# Substitutions in a minibinder against a Roadblock/LAMTOR2 domain protein

The target was a Roadblock/LAMTOR2 domain-containing protein from Nitrospirota.

Target sequence: METQGAVGAIFLDREGEEIAHYTSLSGDEMKLMGAHYGIVWLEIEAMVSRHLAASAAEAIFAAEKGICLMRPVQKEYMVLLLVNPSEGIGQARRWLRWAAAEIQKEI

Starting binder: NEEPDIESAYEVTFGGFTILAIPVRKEDDEVSDEDDLLFLQELLELLKKYVPIFEKFLDLIEKYEEEEEEEEEEEQ

Backbone model:
């Protein structure tokens, strides 16, 4: 499984610790990025639960220089995907779903 | 089926960054307009808190891509 249509992908546990990464970027920098976005995800999930009586299905962090997307895998894990901004959110979300499905097969 | 719908996303923007949070709602829809507003306010505060960190990570990605372009040019 080596298809990398995005800048990178990180598989995280519930606490935001990296389980695996799929990127040509430096592994140390990806680990640090994953830990920070994992914390942000947990805060968003808590807000969604507290205010909306719901679960967080997906979070997208978009900027001019890049798009970061996150979604849960089996409640206990998360996948983070980094995408070039030229790809558009729709295609990025399709890659996120594909990555989550591939990771779920490995669990 | 719990496929997320982008049209149900909650969106906040600050400092050139946008967060879209997409919920999966339970069948009991008891969310009020006040709850929506409180959620958006907290989400905005979260975004403001983390913008400097998001900027740092995007700068790293940009630097990495510039290094790859330079390597390609050296090969000619």

All structures and effects on binding are a prediction model's presumably reasonable estimates, not measurements.

## Design 1: Tyr38 and Ile39

With tyrosine in place of Leu38 and isoleucine in place of Phe39, this design underperformed the starting binder in silico. Both helix positions still touched target His51, but Ile39 lost the phenylalanine's packing against target Met47 and Val48, perhaps underfilling that hydrophobic patch. The starting binder remained the current lead.

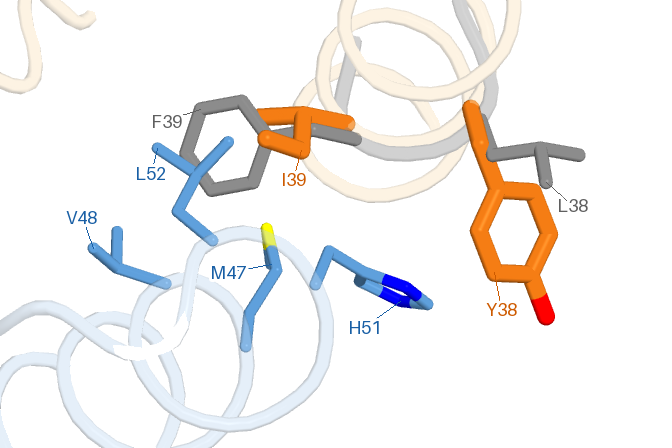
Binder Tyr38 and Ile39 near target Met47, Val48, His51 and Leu52, with old side chains gray, new ones orange and target residues blue. Throughout, dashed lines are the polar contacts of just the one model drawn; the text follows the consensus of the predictions, so the two can differ.

## Design 2: Leu54 and Tyr57

Leucine in place of Phe54 and tyrosine in place of Phe57 were predicted to be harmless. Further along the helix, Leu54 retained target Tyr37, Val40 and Phe61 as partners, suggesting that a ring was dispensable. Tyr57 preserved the old packing and added a hydrogen bond to target His36, without net benefit.

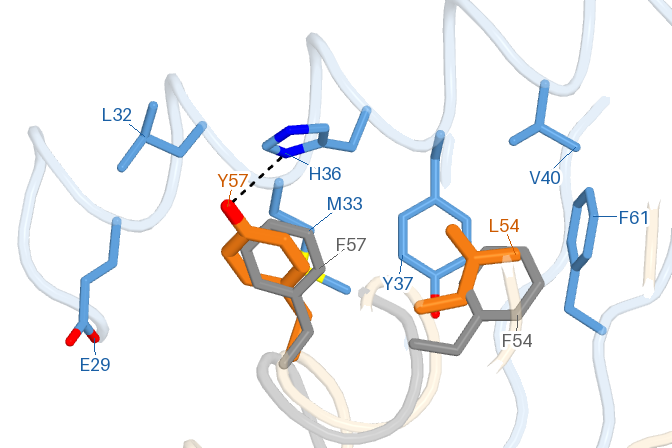
Binder Leu54 and Tyr57 near target His36, Tyr37, Val40 and Phe61.

## Design 3: Val16 and Glu36

Valine in place of Gly16, with glutamate in place of Asp36, underperformed severely in silico. The loop glycine had only grazed the target, whereas valine pressed against target Phe61 and Ala62, and the binder shifted position. The loop may have lacked room for a side chain. On the helix, Glu36 made no lasting contact.

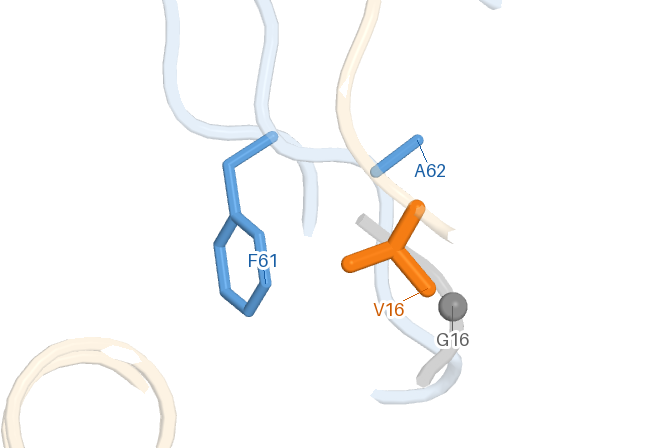
Binder Val16 near target Phe61 and Ala62, with the old binder overlaid on the new pose.

## Design 4: Arg17 and Thr24

Arginine in place of Phe17 and threonine in place of Val24 matched the current lead in silico. Both lay on the binder's second strand, which paired with a target strand. Arg17 largely withdrew from target Ala63, while threonine, shaped like valine, kept the backbone pairing with target Ser55 and added a side-chain hydrogen bond.

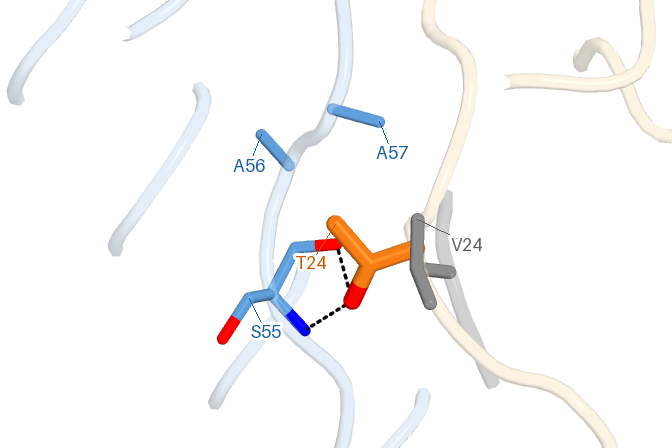
Binder Thr24 beside target Ser55, Ala56 and Ala57.

## Design 5: His24 and Asp62

Histidine in place of Val24, with aspartate in place of Glu62, was predicted to be very harmful. The binder shifted, and position 24 paired with target Ala53 instead of Ser55. Since Asp62 preserved the helix's salt bridge to target Lys65, altered strand pairing seemed the likelier cause.

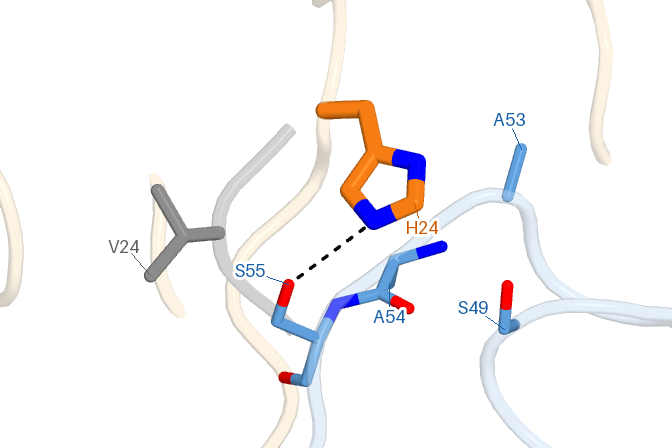
Binder His24 near target Ala53, Ala54 and Ser55, with the old binder overlaid on the new pose.

## Design 6: Gln59 and Trp64

Glutamine in place of Asp59 and tryptophan in place of Tyr64 were harmless in the predictions. Late in the helix, Gln59 gave up a salt bridge to target Lys65, while the larger ring at 64 reached target Val7 as well as Leu25. These changes were presumably minor or offsetting.

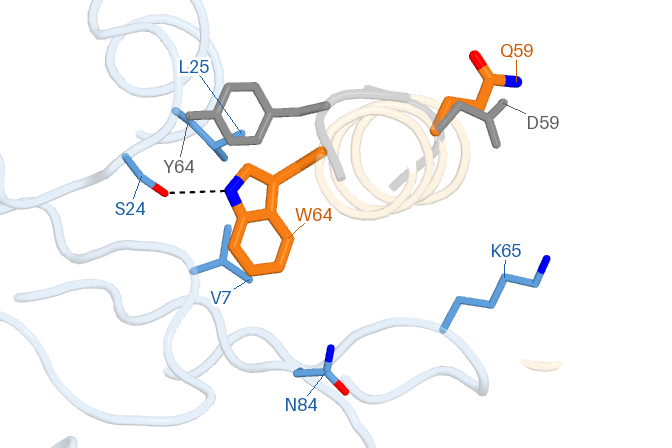
Binder Gln59 and Trp64 with target Val7, Leu25 and Lys65.

## Design 7: Leu22 and Tyr57

With leucine in place of Ile22 and tyrosine in place of Phe57, performance in silico was about unchanged. Leu22 maintained the strand's backbone bonds and additionally touched target Ile60. Tyr57 hydrogen-bonded to target Leu32 and His36 but no longer rested against Tyr37.

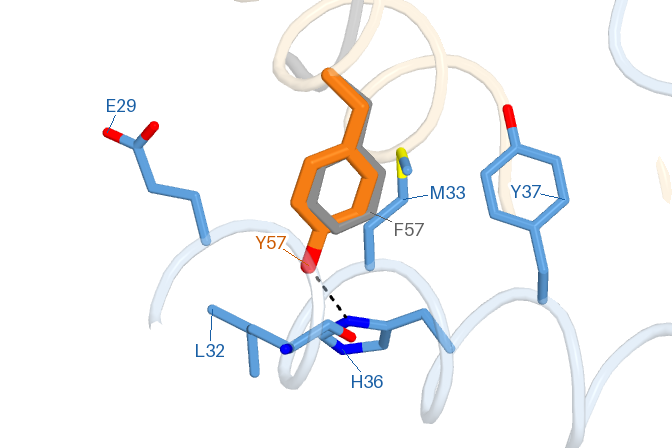
Binder Tyr57 near target Leu32, Met33, His36 and Tyr37.

## Design 8: Ala16 and Lys42

Alanine in place of Gly16, with lysine in place of Glu42, underperformed by a wide margin in silico. Like valine, Ala16 met target Phe61 in a shifted complex. On the helix, Lys42 lost the glutamate's salt bridge to target Arg50 and hydrogen bond to His51, as might follow from reversing the charge. Either substitution could have been responsible.

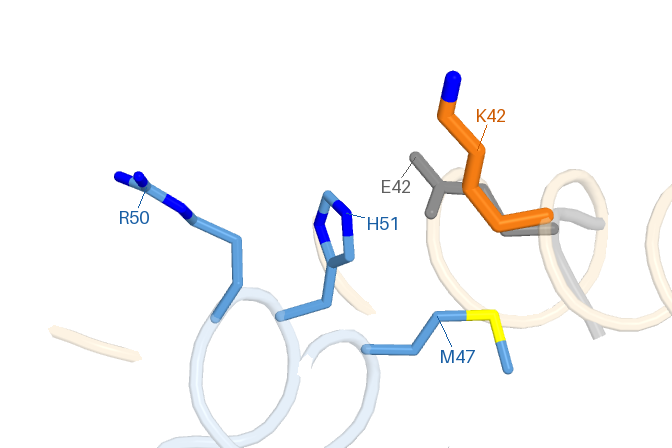
Binder Lys42 with target Met47, Arg50 and His51.

## Design 9: Met6 and Trp23

Methionine in place of Ile6, with tryptophan in place of Pro23, was predicted to be harmful. Loop position 6 lost its contact with target Arg93. Where the strand proline had only brushed the target, bulky Trp23 lay against target Glu58 and Arg93 and made backbone bonds to Ala57 and Glu58, possibly distorting the original pairing.

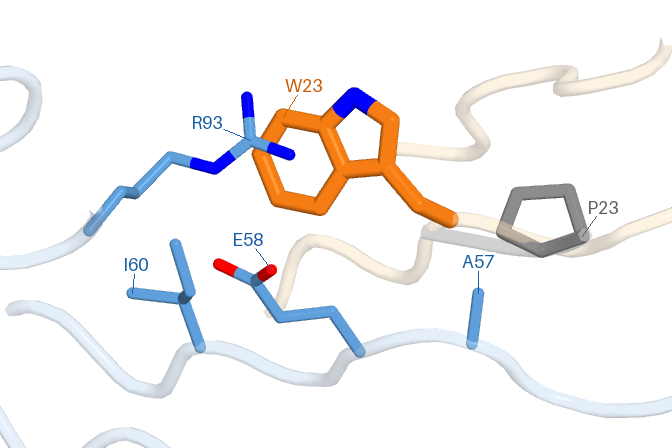
Binder Trp23 near target Ala57, Glu58 and Arg93, with the old binder overlaid on the new pose.

## Design 10: Lys54 and Met61

A design with lysine in place of Phe54 and methionine in place of Ile61 underperformed in silico. Lys54 abandoned target Tyr37, Val40 and Phe61, a hydrophobic surface probably unsuited to a charge. Met61 also changed partners, from target Met33 to Val7, Lys65 and Gly66.

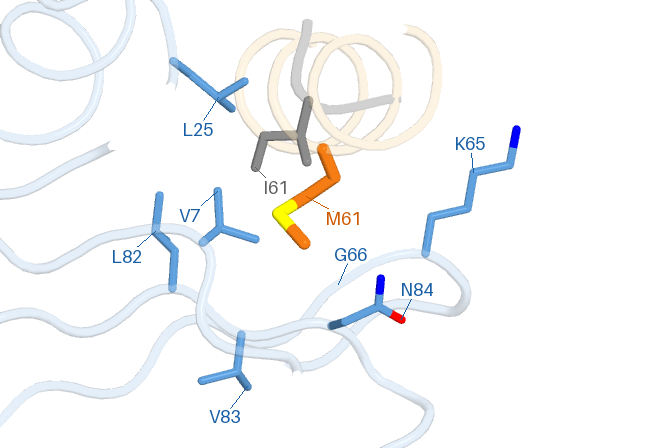
Binder Met61 near target Val7, Lys65 and Gly66.

## Design 11: Tyr39 and Val53

Tyrosine in place of Phe39 and valine in place of Ile53 were together predicted to be very harmful. Both retained their partners, though other helix residues lost packing against target His36, Val40 and Ile44. A hydroxyl may have suited the hydrophobic patch poorly, but the contacts did not clearly explain so large a decline.

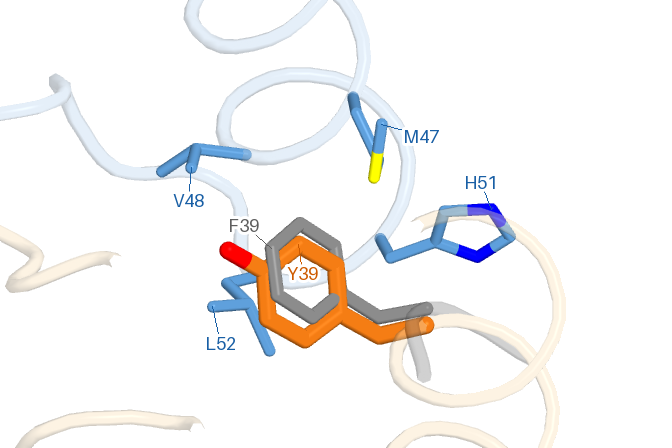
Binder Tyr39 among target Met47, Val48, His51 and Leu52.

## Design 12: Met4 and Gln64

Methionine in place of Pro4 and glutamine in place of Tyr64 made little difference in silico. Met4 released target Ala57 and Arg93, and Gln64 touched target Ser26 instead of Leu25. Neither the amino-terminal loop contacts nor the ring at 64 appeared essential.

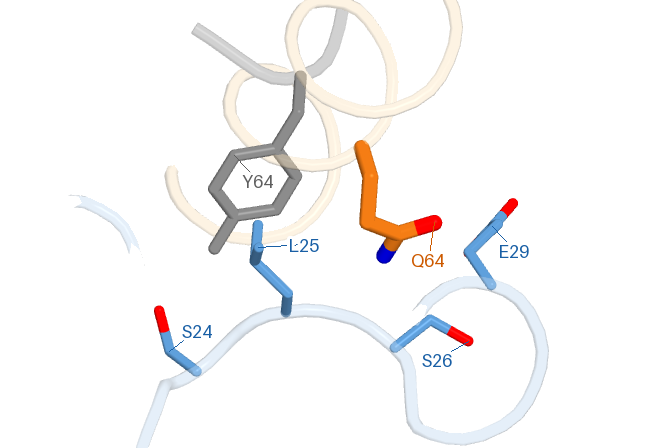
Binder Gln64 near target Leu25 and Ser26.

## Design 13: Glu24 and Asp38

Glutamate in place of Val24, with aspartate in place of Leu38, greatly underperformed the current lead in silico. Asp38 still touched target His51, but Glu24, like histidine earlier, paired with target Ala53 as the binder shifted. Position 24 seemed to need a small, β-branched residue to stay in register.

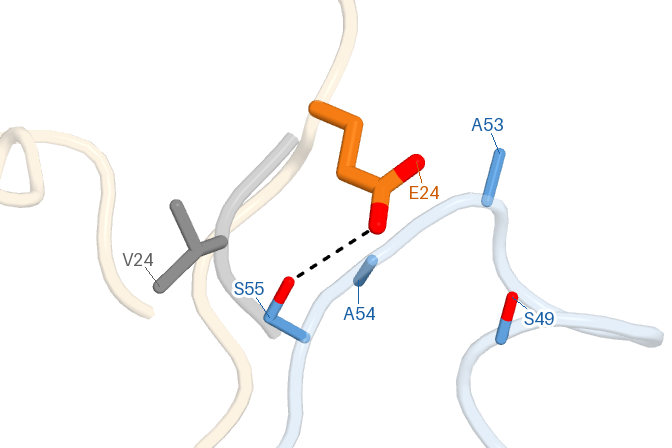
Binder Glu24 near target Ala53, Ala54 and Ser55, with the old binder overlaid on the new pose.

## Design 14: Ile20 and Met53

With isoleucine in place of Leu20 and methionine in place of Ile53, this design outperformed the starting binder in silico. Ile20 kept the strand's backbone bond and packing with target Ile60. The longer Met53 reached beyond target His36 to Tyr37 and Val40, a plausible source of the gain, although neither substitution was tested alone. Binder Glu7 also formed a salt bridge with target Arg93 as binder Pro4 and Ile6 disengaged. This design became the current lead.

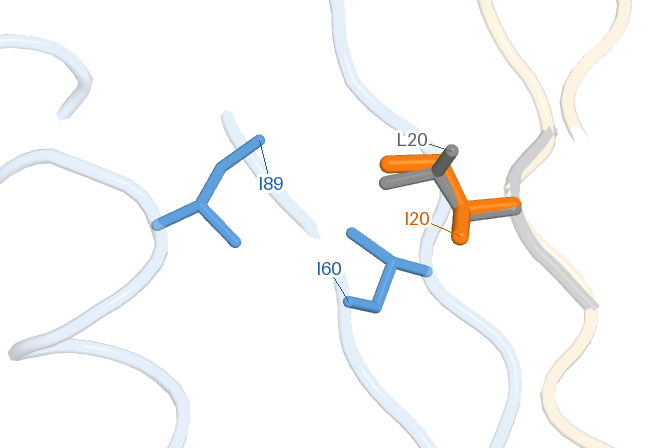
Binder Ile20 with target Ile60 and Ile89.

## Design 15: Glu35 and His64

Glutamate in place of Asp35 and histidine in place of Tyr64 were predicted to be harmless. On the helix, the longer Glu35 reached target His51 with a hydrogen bond, and His64 stayed against target Leu25. Neither was carried forward.

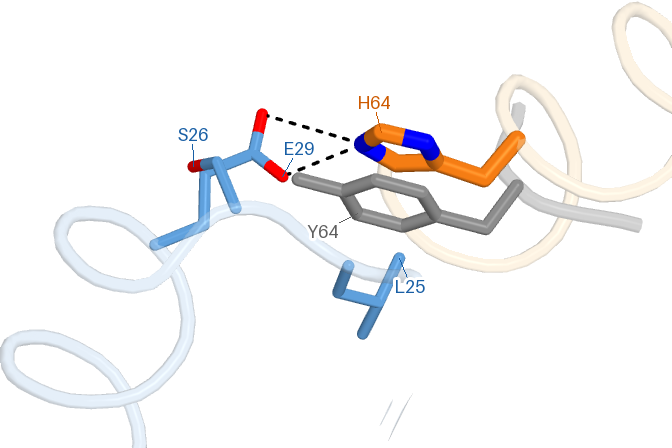
Binder His64 near target Leu25, Ser26 and Glu29.

## Design 16: Met58 and Ile65

Methionine in place of Leu58 and isoleucine in place of Glu65 were jointly predicted to be helpful. Met58 touched target Ala63 in addition to Lys65 and Gly66. Where glutamate had only skimmed target Val7, Ile65 settled against it and Asn84. Broader nonpolar packing late in the helix probably contributed, and both substitutions joined the current lead.

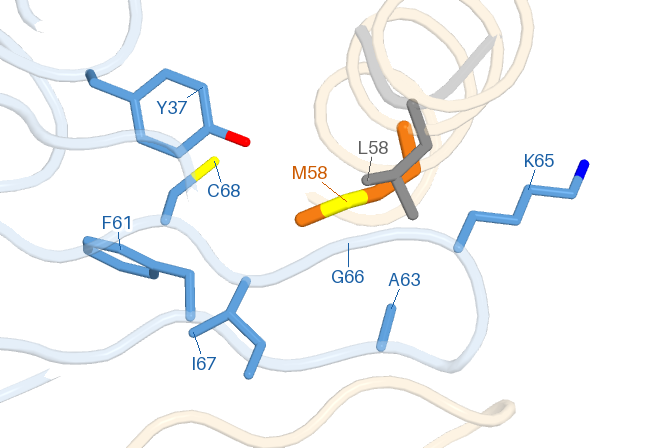
Binder Met58 near target Ala63, Lys65 and Gly66.

## Design 17: Tyr17 and Phe53

Tyrosine in place of Phe17, with phenylalanine in place of Met53, underperformed in silico. Tyr17 still touched target Ala63. Phe53 exchanged target Val40 for Met33, which lost contact with binder Ile61, so the rigid ring may have fitted less well than flexible methionine.

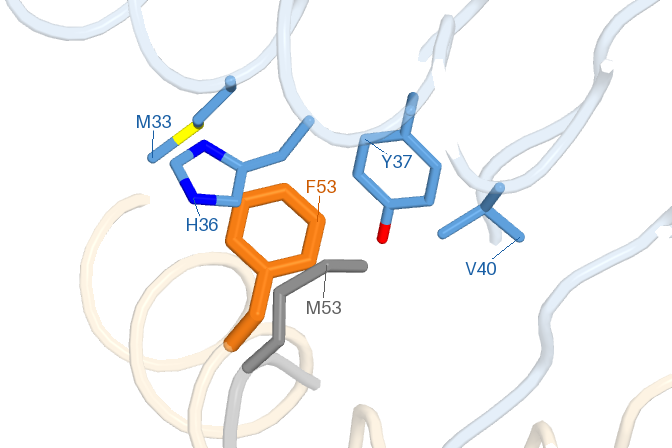
Binder Phe53 with target Met33, His36, Tyr37 and Val40.

## Design 18: Asp42 and His64

Aspartate in place of Glu42 and histidine in place of Tyr64 performed on a par with the current lead in silico. Unlike lysine, Asp42 preserved the bonds to target Arg50 and His51, suggesting that charge mattered more than length. His64 added contacts with target Val7 and Ser24 without evident benefit.

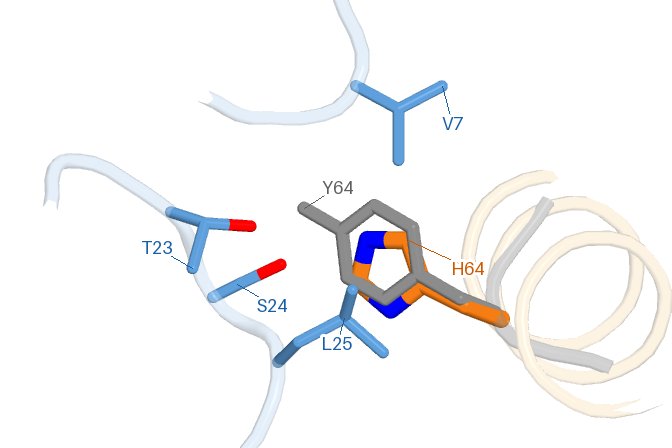
Binder His64 near target Val7, Ser24 and Leu25.

## What the predictions favored

Design 16 was the best overall, carrying Ile20, Met53, Met58 and Ile65 in a confidently predicted interface.

Final binder: NEEPDIESAYEVTFGGFTIIAIPVRKEDDEVSDEDDLLFLQELLELLKKYVPMFEKFMDLIEKYIEEEEEEEEEEQ

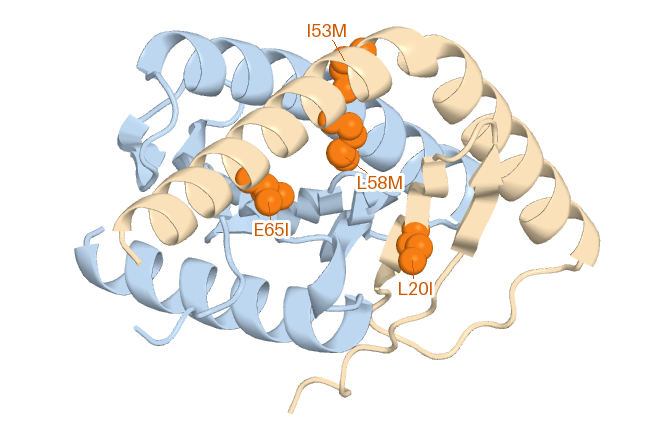
The final complex, with the target pale blue, the binder pale orange and substituted side chains as orange spheres.

Because substitutions came in pairs, preferences at individual positions remained inferences. The predictions favored a binder strand, residues 18 to 24, paired with target Ser55 to Ala62, with glycine at 16, aliphatic residues at 20 and 22, and valine or threonine at 24.

On the binder helix, they favored phenylalanine at 39 against target Met47 and Val48, and an acid at 42 facing target Arg50. The surface around target Tyr37 was best served by methionine at 53, phenylalanine or leucine at 54, and an aromatic residue at 57. Binder Met58 and Ile65 together extended this packing, while position 64 tolerated varied side chains.

The predictions disfavored designs with a side chain at binder position 16, tryptophan at 23, histidine or glutamate at 24, isoleucine or tyrosine at 39, lysine at 42 or 54, or valine or phenylalanine at 53. Broader hydrophobic packing with the strand register preserved appeared more useful than extra hydrogen bonds.